Client: The target is a gamma-glutamylcyclotransferase AIG2-like domain-containing protein from Alphaproteobacteria.

Target sequence: MYLYGAYGSNLNKAQMLNRCPNSKPLSSIVLEKFRLVFKGVADIEKDCKFKLDLGIYKITKECEKALDRYEEFPKIYKKFYIDYTFDGKKEKILCYTMGKSFSYATPSKKYFNVIKQGYYDWNFNLDSLNEAGFHCIENNTSNGYKSKNWYDKKFISRRFLNLVR

Starting minibinder: MKSLIDLYDQVQEIQAEIAQQIMLIIFAIRAIARASRSSSGGSSKARVRRYRKKLRRAQEELRKAREELREVLREFARIRREMRARYGR

Predicted structure:
């Protein structure tokens, strides 16, 4: 059984189904002593004062290959495995993490709202997401990772085009 | 309900629009100067009139954008204070 734990855009069930058609949402867990942060895109970090909701999917090998492409593994995200016990049975849950080499920065509006819909999809309390949004604004370096999937500098160009016409 | 992230993005959008309007103002001023020096060509007055219209439009859009920025910054500051009280320690 292949288990994947989502905390970011793949919480959005429509996004995950599109990316991994053979994936199936199973359940959610609480990952103690981790917090959600933004480094242009979502990441998690150890922090003893926090806990984090994960949406757990059952995935296939084909799903993992698709996730590797989406996460730009191993260049941008690395694999991280969580030991978790379901009904007395030990399982390993695949997660993706960026690590300390990436700086805190705000995500795009579109990306953040995709995650917010994911929270609704799993009936998660929004406090950890809103706190992460506040944290990245307070700690913004403007030097986070600019994902090709989510970064949209053309937004400014569209308004400029309207002005020159 | 708008999040702090939504308002942050909106501030950046308006700041970019302000920069673009300033560029258009500079372009229009230079274009008026060039058209005003041209004594050959029967359409010099028409070109000056056209660029003056573009200049006035860019000035009005700049004024609107600055007003909108003030409004968004006020709302951003309000919500940021609420979140600082809630999450700041």
């Amino acid at each position: 059984m292949y288990l994947y734990g989502a905390y970011g855009s793949n919480l959005n069930k429509a996004q995950m189904l599109n990316r991994c058609p053979n994936s199936k949402p199973l359940s959610s867990i609480v990952l103690e002593k981790f917090r959600l942060v933004f480094k242009g895109v979502a990441d998690i970090e150890k922090d003893c004062k926090f806990k984090l909701d994960l949406g757990i999917y059952k995935i296939t090998k084909e799903c993992e290959k698709a996730l590797d492409r989406y996460e730009e593994f191993p260049k941008i995200y690395k694999k991280f495995y969580i030991d978790y016990t379901f009904d007395g049975k030990k399982e390993k849950i695949l997660c993706y993490t960026m690590g300390k080499s990436f700086s805190y920065a705000t995500p795009s509006k579109k990306y953040f709202n995709v995650i917010k819909q994911g929270y609704y999809d799993w009936n998660f309390n929004l406090d950890s997401l809103n706190e992460a949004g506040f944290h990245c604004i307070e700690n913004n370096t403007s030097n986070g990772y600019k994902s090709k999937n989510w970064y949209d500098k053309k937004f400014i160009s569209r308004r400029f085009l309207n002005l020159v016409r | 309900m708008k999040s702090l992230i939504d308002l942050y993005d909106q501030v950046q959008e308006i700041q970019a629009e302000i920069a673009q309007q300033i560029m258009l103002i500079i372009f229009a001023i230079r274009a008026i100067a060039r058209a005003s020096r041209s004594s050959s060509g029967g359409s010099s007055k028409a070109r000056v009139r056209r660029y003056r219209k573009k200049l006035r439009r860019a000035q009005e859009e700049l004024r609107k954008a600055r007003e909108e920025l003030r409004e968004v910054l006020r709302e951003f500051a309000r919500i940021r204070r609420e979140m600082r009280a809630r999450y700041g320690r």

Consultant: Every structure here is computed, and each verdict on binding comes from assessing those predicted interfaces, not from measurement.

Client: What happens if the binder takes E to Q at position 17, Q to F at position 20 and R to L at position 86?

Consultant: Predicted affinity falls sharply. In the starting design, first-helix E17 and Q20 meet target R159 and F160, while second-helix R86 pairs with target D127. The variant cannot be placed reliably. Removing the charges behind both salt bridges may be responsible, though F20 could contribute.

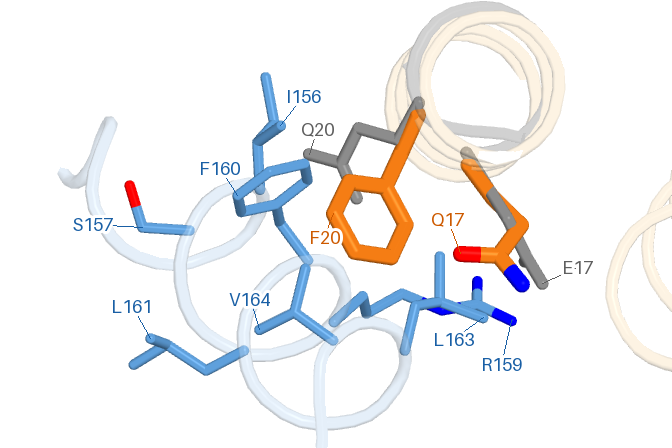
Q to F at position 20 and E to Q at position 17, overlaid on the earlier pose near target R159 and F160, with old side chains gray, new ones orange and target residues blue. The close-ups each come from a single predicted structure, whose polar contacts are dashed; the description keeps to bonds found in a majority of the models.

Client: And M to L at position 1, L to F at position 4 and F to L at position 76?

Consultant: These are predicted to be very harmful, with no dependable pose. Originally, M1 grazes target K116, L4 rests against target F134 and I137, and F76 reaches I137 from the second helix. Exchanging leucine and phenylalanine keeps the patch hydrophobic, so shape probably matters too.

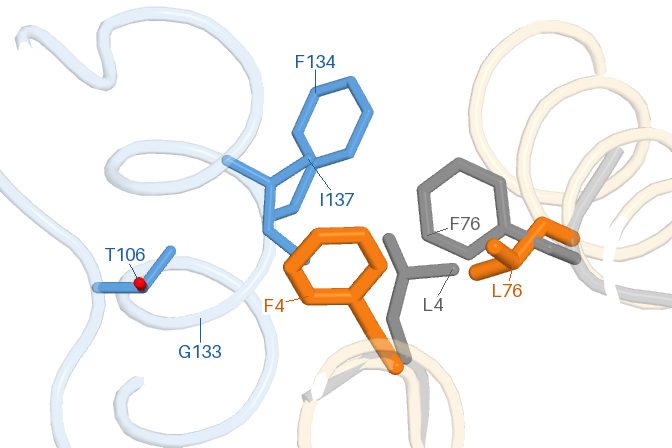
L to F at position 4 and F to L at position 76, overlaid on the earlier pose beside target F134 and I137.

Client: How about I to Y at position 5, Y to Q at position 8 and Q to W at position 20?

Consultant: Predicted affinity falls, and the binder sits differently. I5 normally nestles among target T106, P107, F112, G133 and I137, while Y8 hydrogen-bonds to target N140. Y5 and Q8 instead lie by target F155 and I156, and W20 moves to target P107, K109 and F112. Tyrosine may be too bulky for isoleucine's niche.

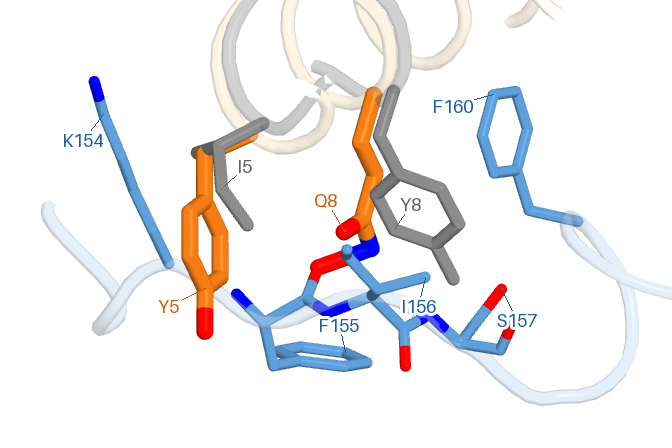
I to Y at position 5 and Y to Q at position 8 near target F155 and I156, with the old binder superimposed on the new pose.

Client: What about L to A at position 4, D to N at position 6 and E to L at position 61?

Consultant: The predicted loss is large, and the placement uncertain. Alanine offers less hydrophobic surface to target F134 and I137, and asparagine could alter D6's hydrogen bond to target N113. E61 has no consistent partner here, making the first-helix mutations likelier causes.

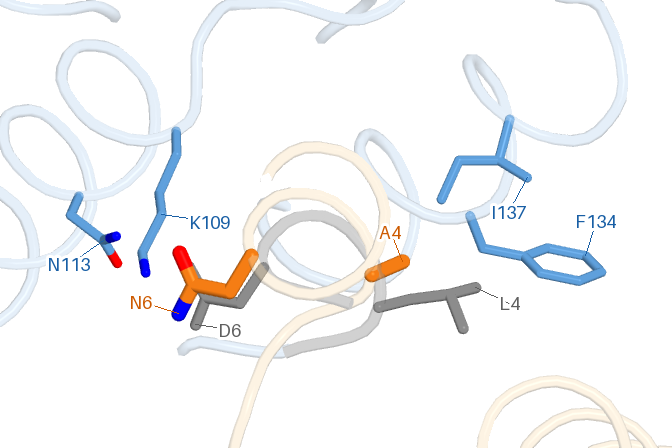
L to A at position 4 and D to N at position 6, overlaid on the earlier pose near target N113, F134 and I137.

Client: Suppose we make E to K at position 13 and Y to F at position 87?

Consultant: That is predicted to be helpful, and it becomes the working design. First-helix E13 lacks a stable partner, whereas K13 forms a salt bridge with target D152, perhaps offsetting the binder's D9, now close to that same acid. Near the binder's end, F87 gives up tyrosine's hydrogen bond to target D127 but lies against D127, N130, E131 and F134. Either mutation could supply the gain.

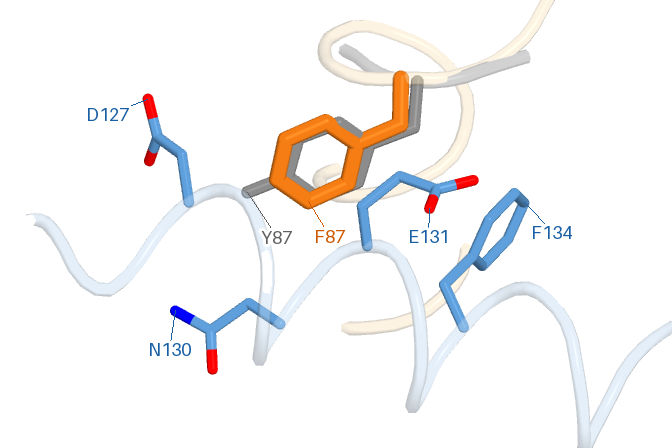
Y to F at position 87 beside target D127, N130, E131 and F134.

Client: From there, M to W at position 23, M to A at position 83 and R to K at position 86?

Consultant: Predicted affinity drops. The pose shifts, and W23 loses methionine's contact with target F160. On the second helix, A83 still touches target F134 and K86 still pairs with target D127. Keeping those partners does not ensure the same overall fit.

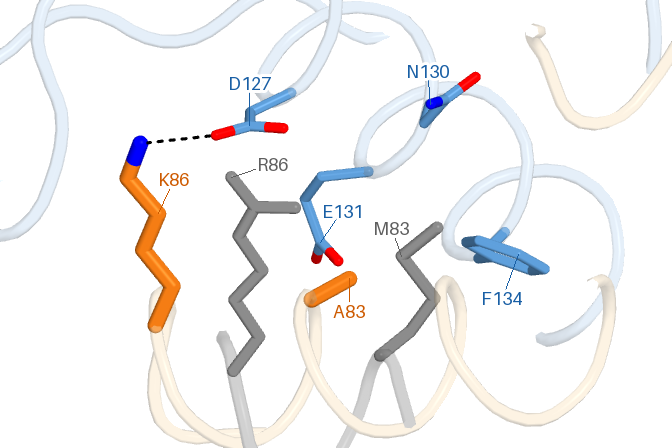
M to A at position 83 and R to K at position 86 near target D127 and F134.

Client: What do M to Q at position 1 and L to M at position 4 do?

Consultant: They are predicted to be very harmful, leaving no credible pose. M1 only brushes target K116, so I suspect position 4, where flexible methionine may fit target F134 and I137 less snugly than branched leucine.

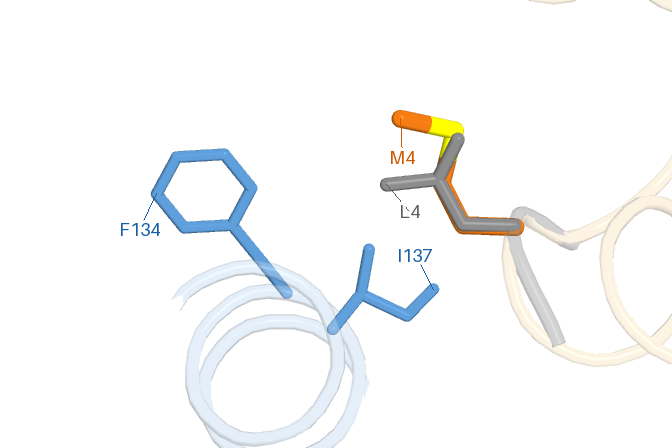
L to M at position 4, overlaid on the earlier pose by target F134 and I137.

Client: And S to M at position 3, E to R at position 17 and R to N at position 84?

Consultant: Predicted affinity falls steeply. The binder relocates, and none of the new residues holds a lasting contact. S3 and E17 only skim the target in the working design, but R84 leans on target F134 and pairs with target E138. Short, neutral asparagine probably cannot do both, and R17 might repel target R159.

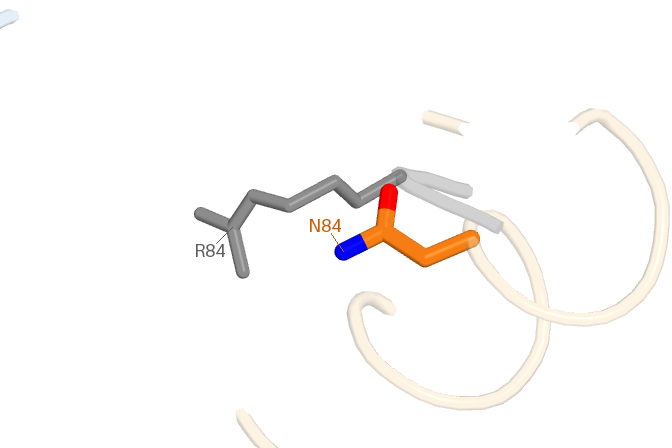
R to N at position 84, with the old binder superimposed on the new pose and no target residue near enough to draw.

Client: How do Q to Y at position 20 and E to L at position 61 fare?

Consultant: A large fall in affinity is predicted, without a trustworthy pose. In the working design, Q20 hydrogen-bonds to the target backbone at F155 and S157, and E61 pairs with target R159. Tyrosine lacks the amide and leucine the charge, so either loss could matter.

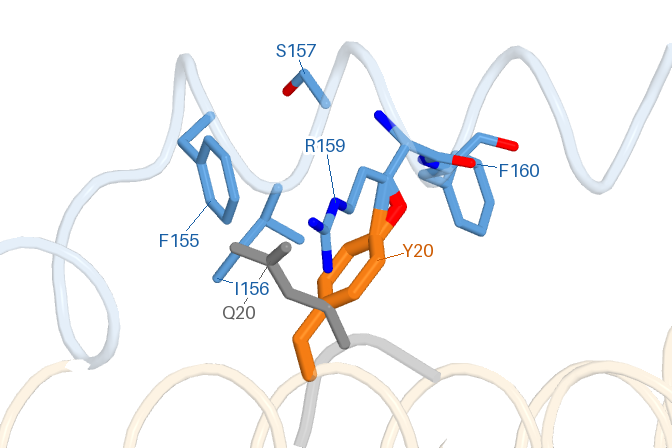
Q to Y at position 20 near target F155, S157 and F160.

Client: What about L to V at position 4, Y to N at position 8 and F to T at position 87?

Consultant: Together they are predicted to be very harmful, and no clear pose emerges. Every side chain shrinks. That plausibly uncovers target F134, which both L4 and F87 contact, and leaves position 8 too short to reach target N140.

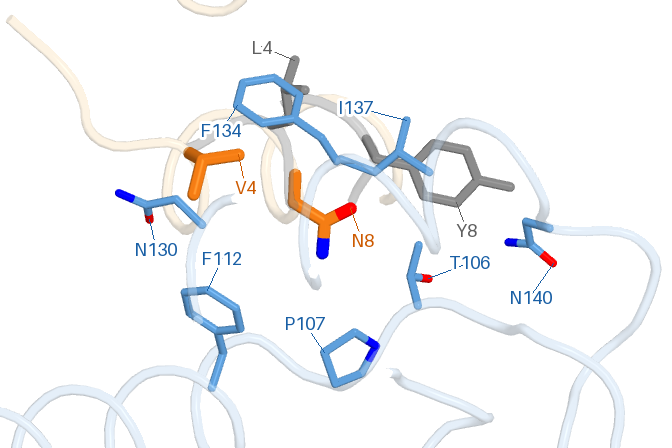
L to V at position 4 and Y to N at position 8 near target T106, F134, I137 and N140.

Client: Suppose we make Q to L at position 21, K to T at position 54 and E to F at position 61?

Consultant: Predicted affinity rises sharply, making this the working design. Q21 only grazes target R159, whereas L21 settles against target F160. On the second helix, F61 trades the salt bridge with R159 for packing against R159 and target L163, while T54 largely withdraws from L163. The binder's E68 now pairs with R159, and its L24 reaches target V164. Better hydrophobic coverage, with the arginine still paired, likely explains the joint gain.

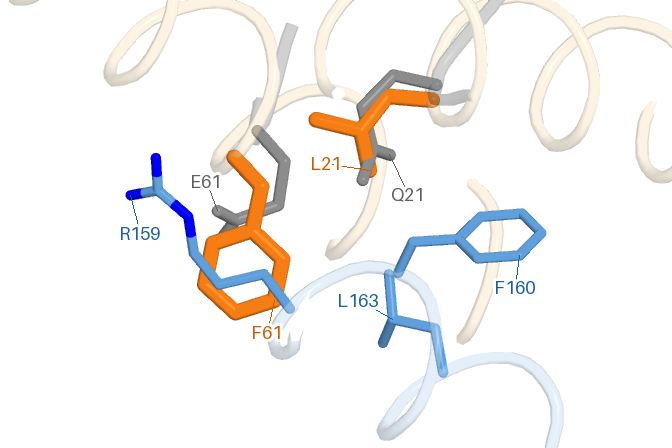
E to F at position 61 and Q to L at position 21 beside target R159, F160 and L163.

Client: On that design, L to W at position 4, L to W at position 21 and L to V at position 24?

Consultant: Predicted affinity falls a long way. W4 adds contacts with target F112, N130 and G133, but neighboring I5 loses target T106, P107 and G133, suggesting crowding. W21 spreads onto target R159 and L163, while the shorter V24 loses target L163 and V164. Extra bulk need not improve the fit.

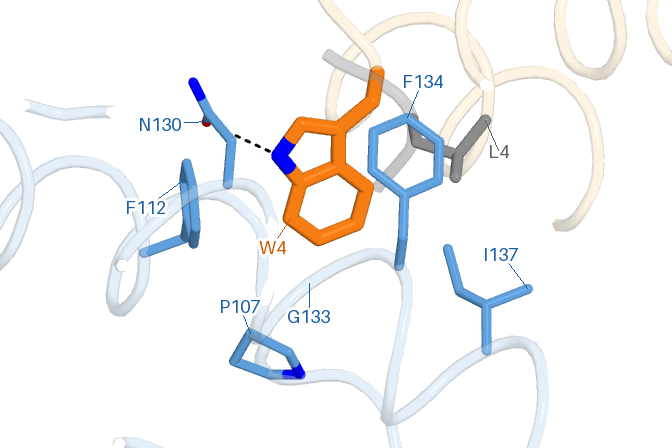
L to W at position 4 among target F112, N130, G133, F134 and I137.

Client: And K to E at position 13, L to I at position 21 and M to L at position 83?

Consultant: These are predicted to be strongly harmful. K13 now lies against target F155, as does E13, though its negative charge may be unwelcome near target D152. I21 only skims target F160, and L83 keeps target F134 but loses N130. These modest contact changes do not fully explain the size of the loss.

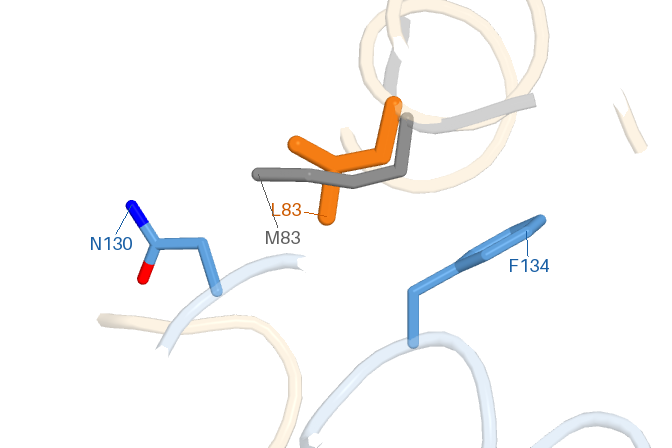
M to L at position 83 near target N130 and F134.

Client: What about D to G at position 9 and K to A at position 13?

Consultant: Expected affinity drops markedly. G9 loses contact with target K109, which the binder's D6 now touches, and A13 still meets target F155. Glycine may loosen the first helix, and alanine removes a positive charge. Escaping D9's likely repulsion with target D152 apparently does not compensate.

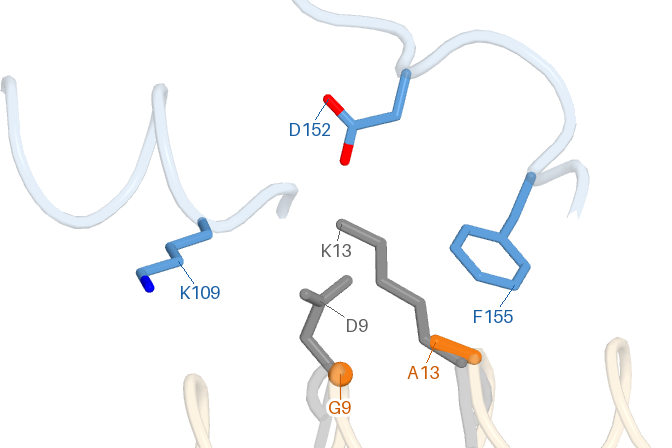
K to A at position 13 and D to G at position 9 near target K109, D152 and F155.

Client: How about I to L at position 5, Y to R at position 8 and A to E at position 65?

Consultant: The prediction is a large loss, with no convincing placement. Leucine branches differently from isoleucine and may misfit the niche by target P107 and F112. Arginine removes the ring lying against target T106 and I137. Second-helix A65 hardly reaches target R159, so its role is unclear.

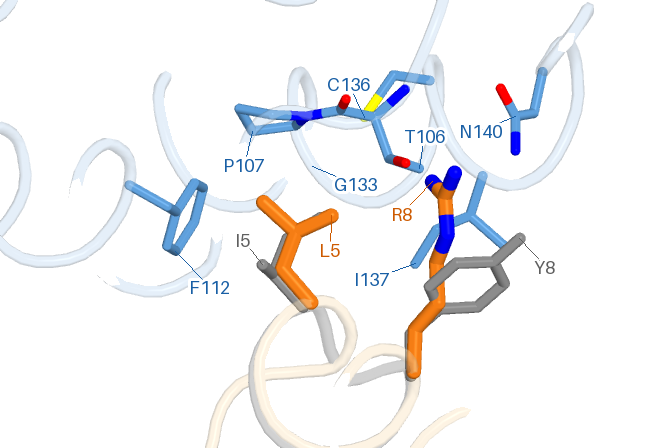
I to L at position 5 and Y to R at position 8, overlaid on the earlier pose near target T106, F112, I137 and N140.

Client: And D to A at position 9 with F to E at position 61?

Consultant: Predicted affinity falls heavily. A9 still touches target K109. E61 keeps contact with target R159 and L163 and regains its salt bridge, while the binder's E17 loses its hydrogen bond to target S157. The ring may be worth more than the charge pair, but losing D9 could also contribute.

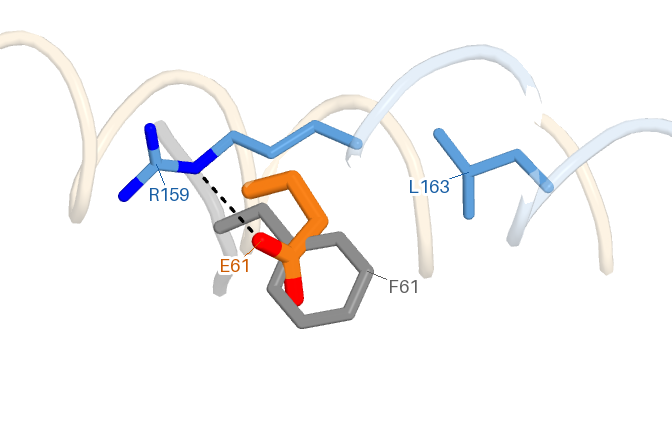
F to E at position 61 beside target R159 and L163.

Client: What comes of E to D at position 17 and R to I at position 86?

Consultant: They are predicted to be very harmful, and the pose becomes unreliable. Aspartate keeps the charge but may be too short for E17's bonds to target S157 and R159. Isoleucine cannot replace R86's salt bridge with target D127.

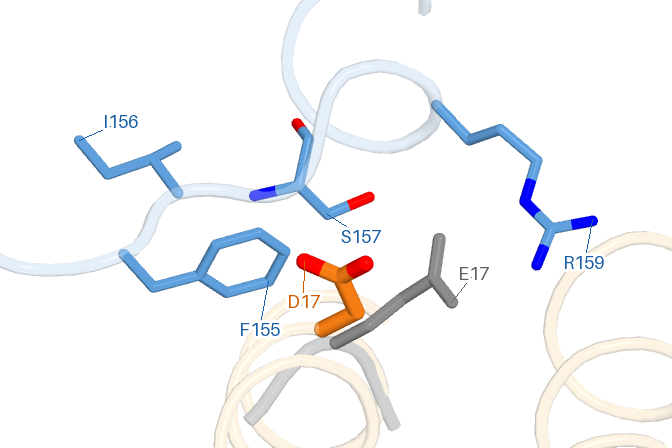
E to D at position 17, overlaid on the earlier pose near target S157 and R159.

Client: And S to G at position 3 with L to P at position 4?

Consultant: There is a steep fall in predicted affinity. G3, in the opening loop, just brushes the target. P4 meets target N130, G133 and F134 but loses I137. The binder's F76 and I79 now touch F134, while R84 and F87 leave it. Proline may reshape the start of the first helix and disturb this shared patch.

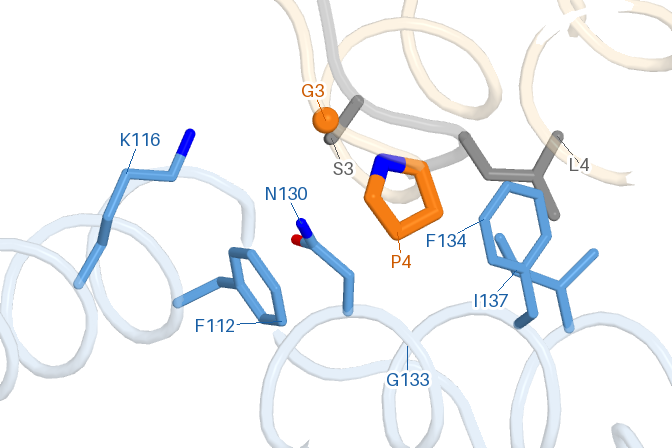
L to P at position 4 and S to G at position 3 near target N130, G133, F134 and I137.

Client: Which design comes out best overall?

Consultant: The one carrying K13, L21, T54, F61 and F87, with a confidently modelled interface and predicted affinity far above the start.

Its sequence: MKSLIDLYDQVQKIQAEIAQLIMLIIFAIRAIARASRSSSGGSSKARVRRYRKTLRRAQEFLRKAREELREVLREFARIRREMRARFGR

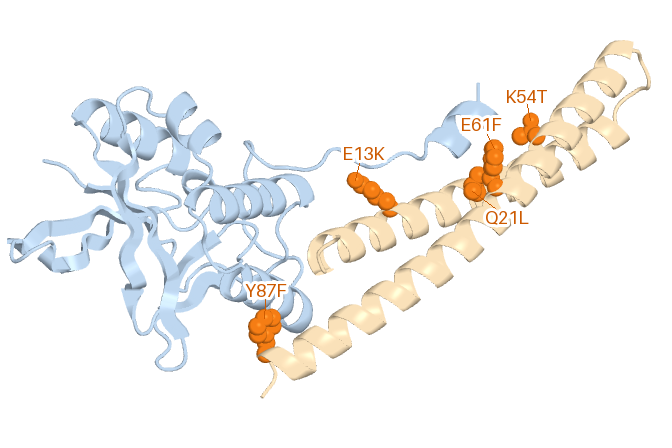
The whole final complex, with the target pale blue, the binder pale orange and side chains that differ from the start as orange spheres.

Client: What does this target want from a binder?

Consultant: The predictions favor two hydrophobic patches edged with polar partners. Around target F112, F134 and I137, they favor the binder's aliphatic L4, I5 and M83 and aromatic Y8, F76 and F87, with basic R80 and R84 facing target E138 and R86 facing target D127. Around target F160, L163 and V164, they favor the binder's L21, L24 and F61, with acidic E17 and E68 pairing with target R159. Nearby, Q20's amide bonds to the target backbone, and lysine appears to suit position 13.

They argue against reshaping L4 or I5, putting a ring at position 20, introducing glycine or proline early in the first helix, and stripping the charges that pair with target D127 and E138. Because every variant combines mutations, each single-position preference remains an inference.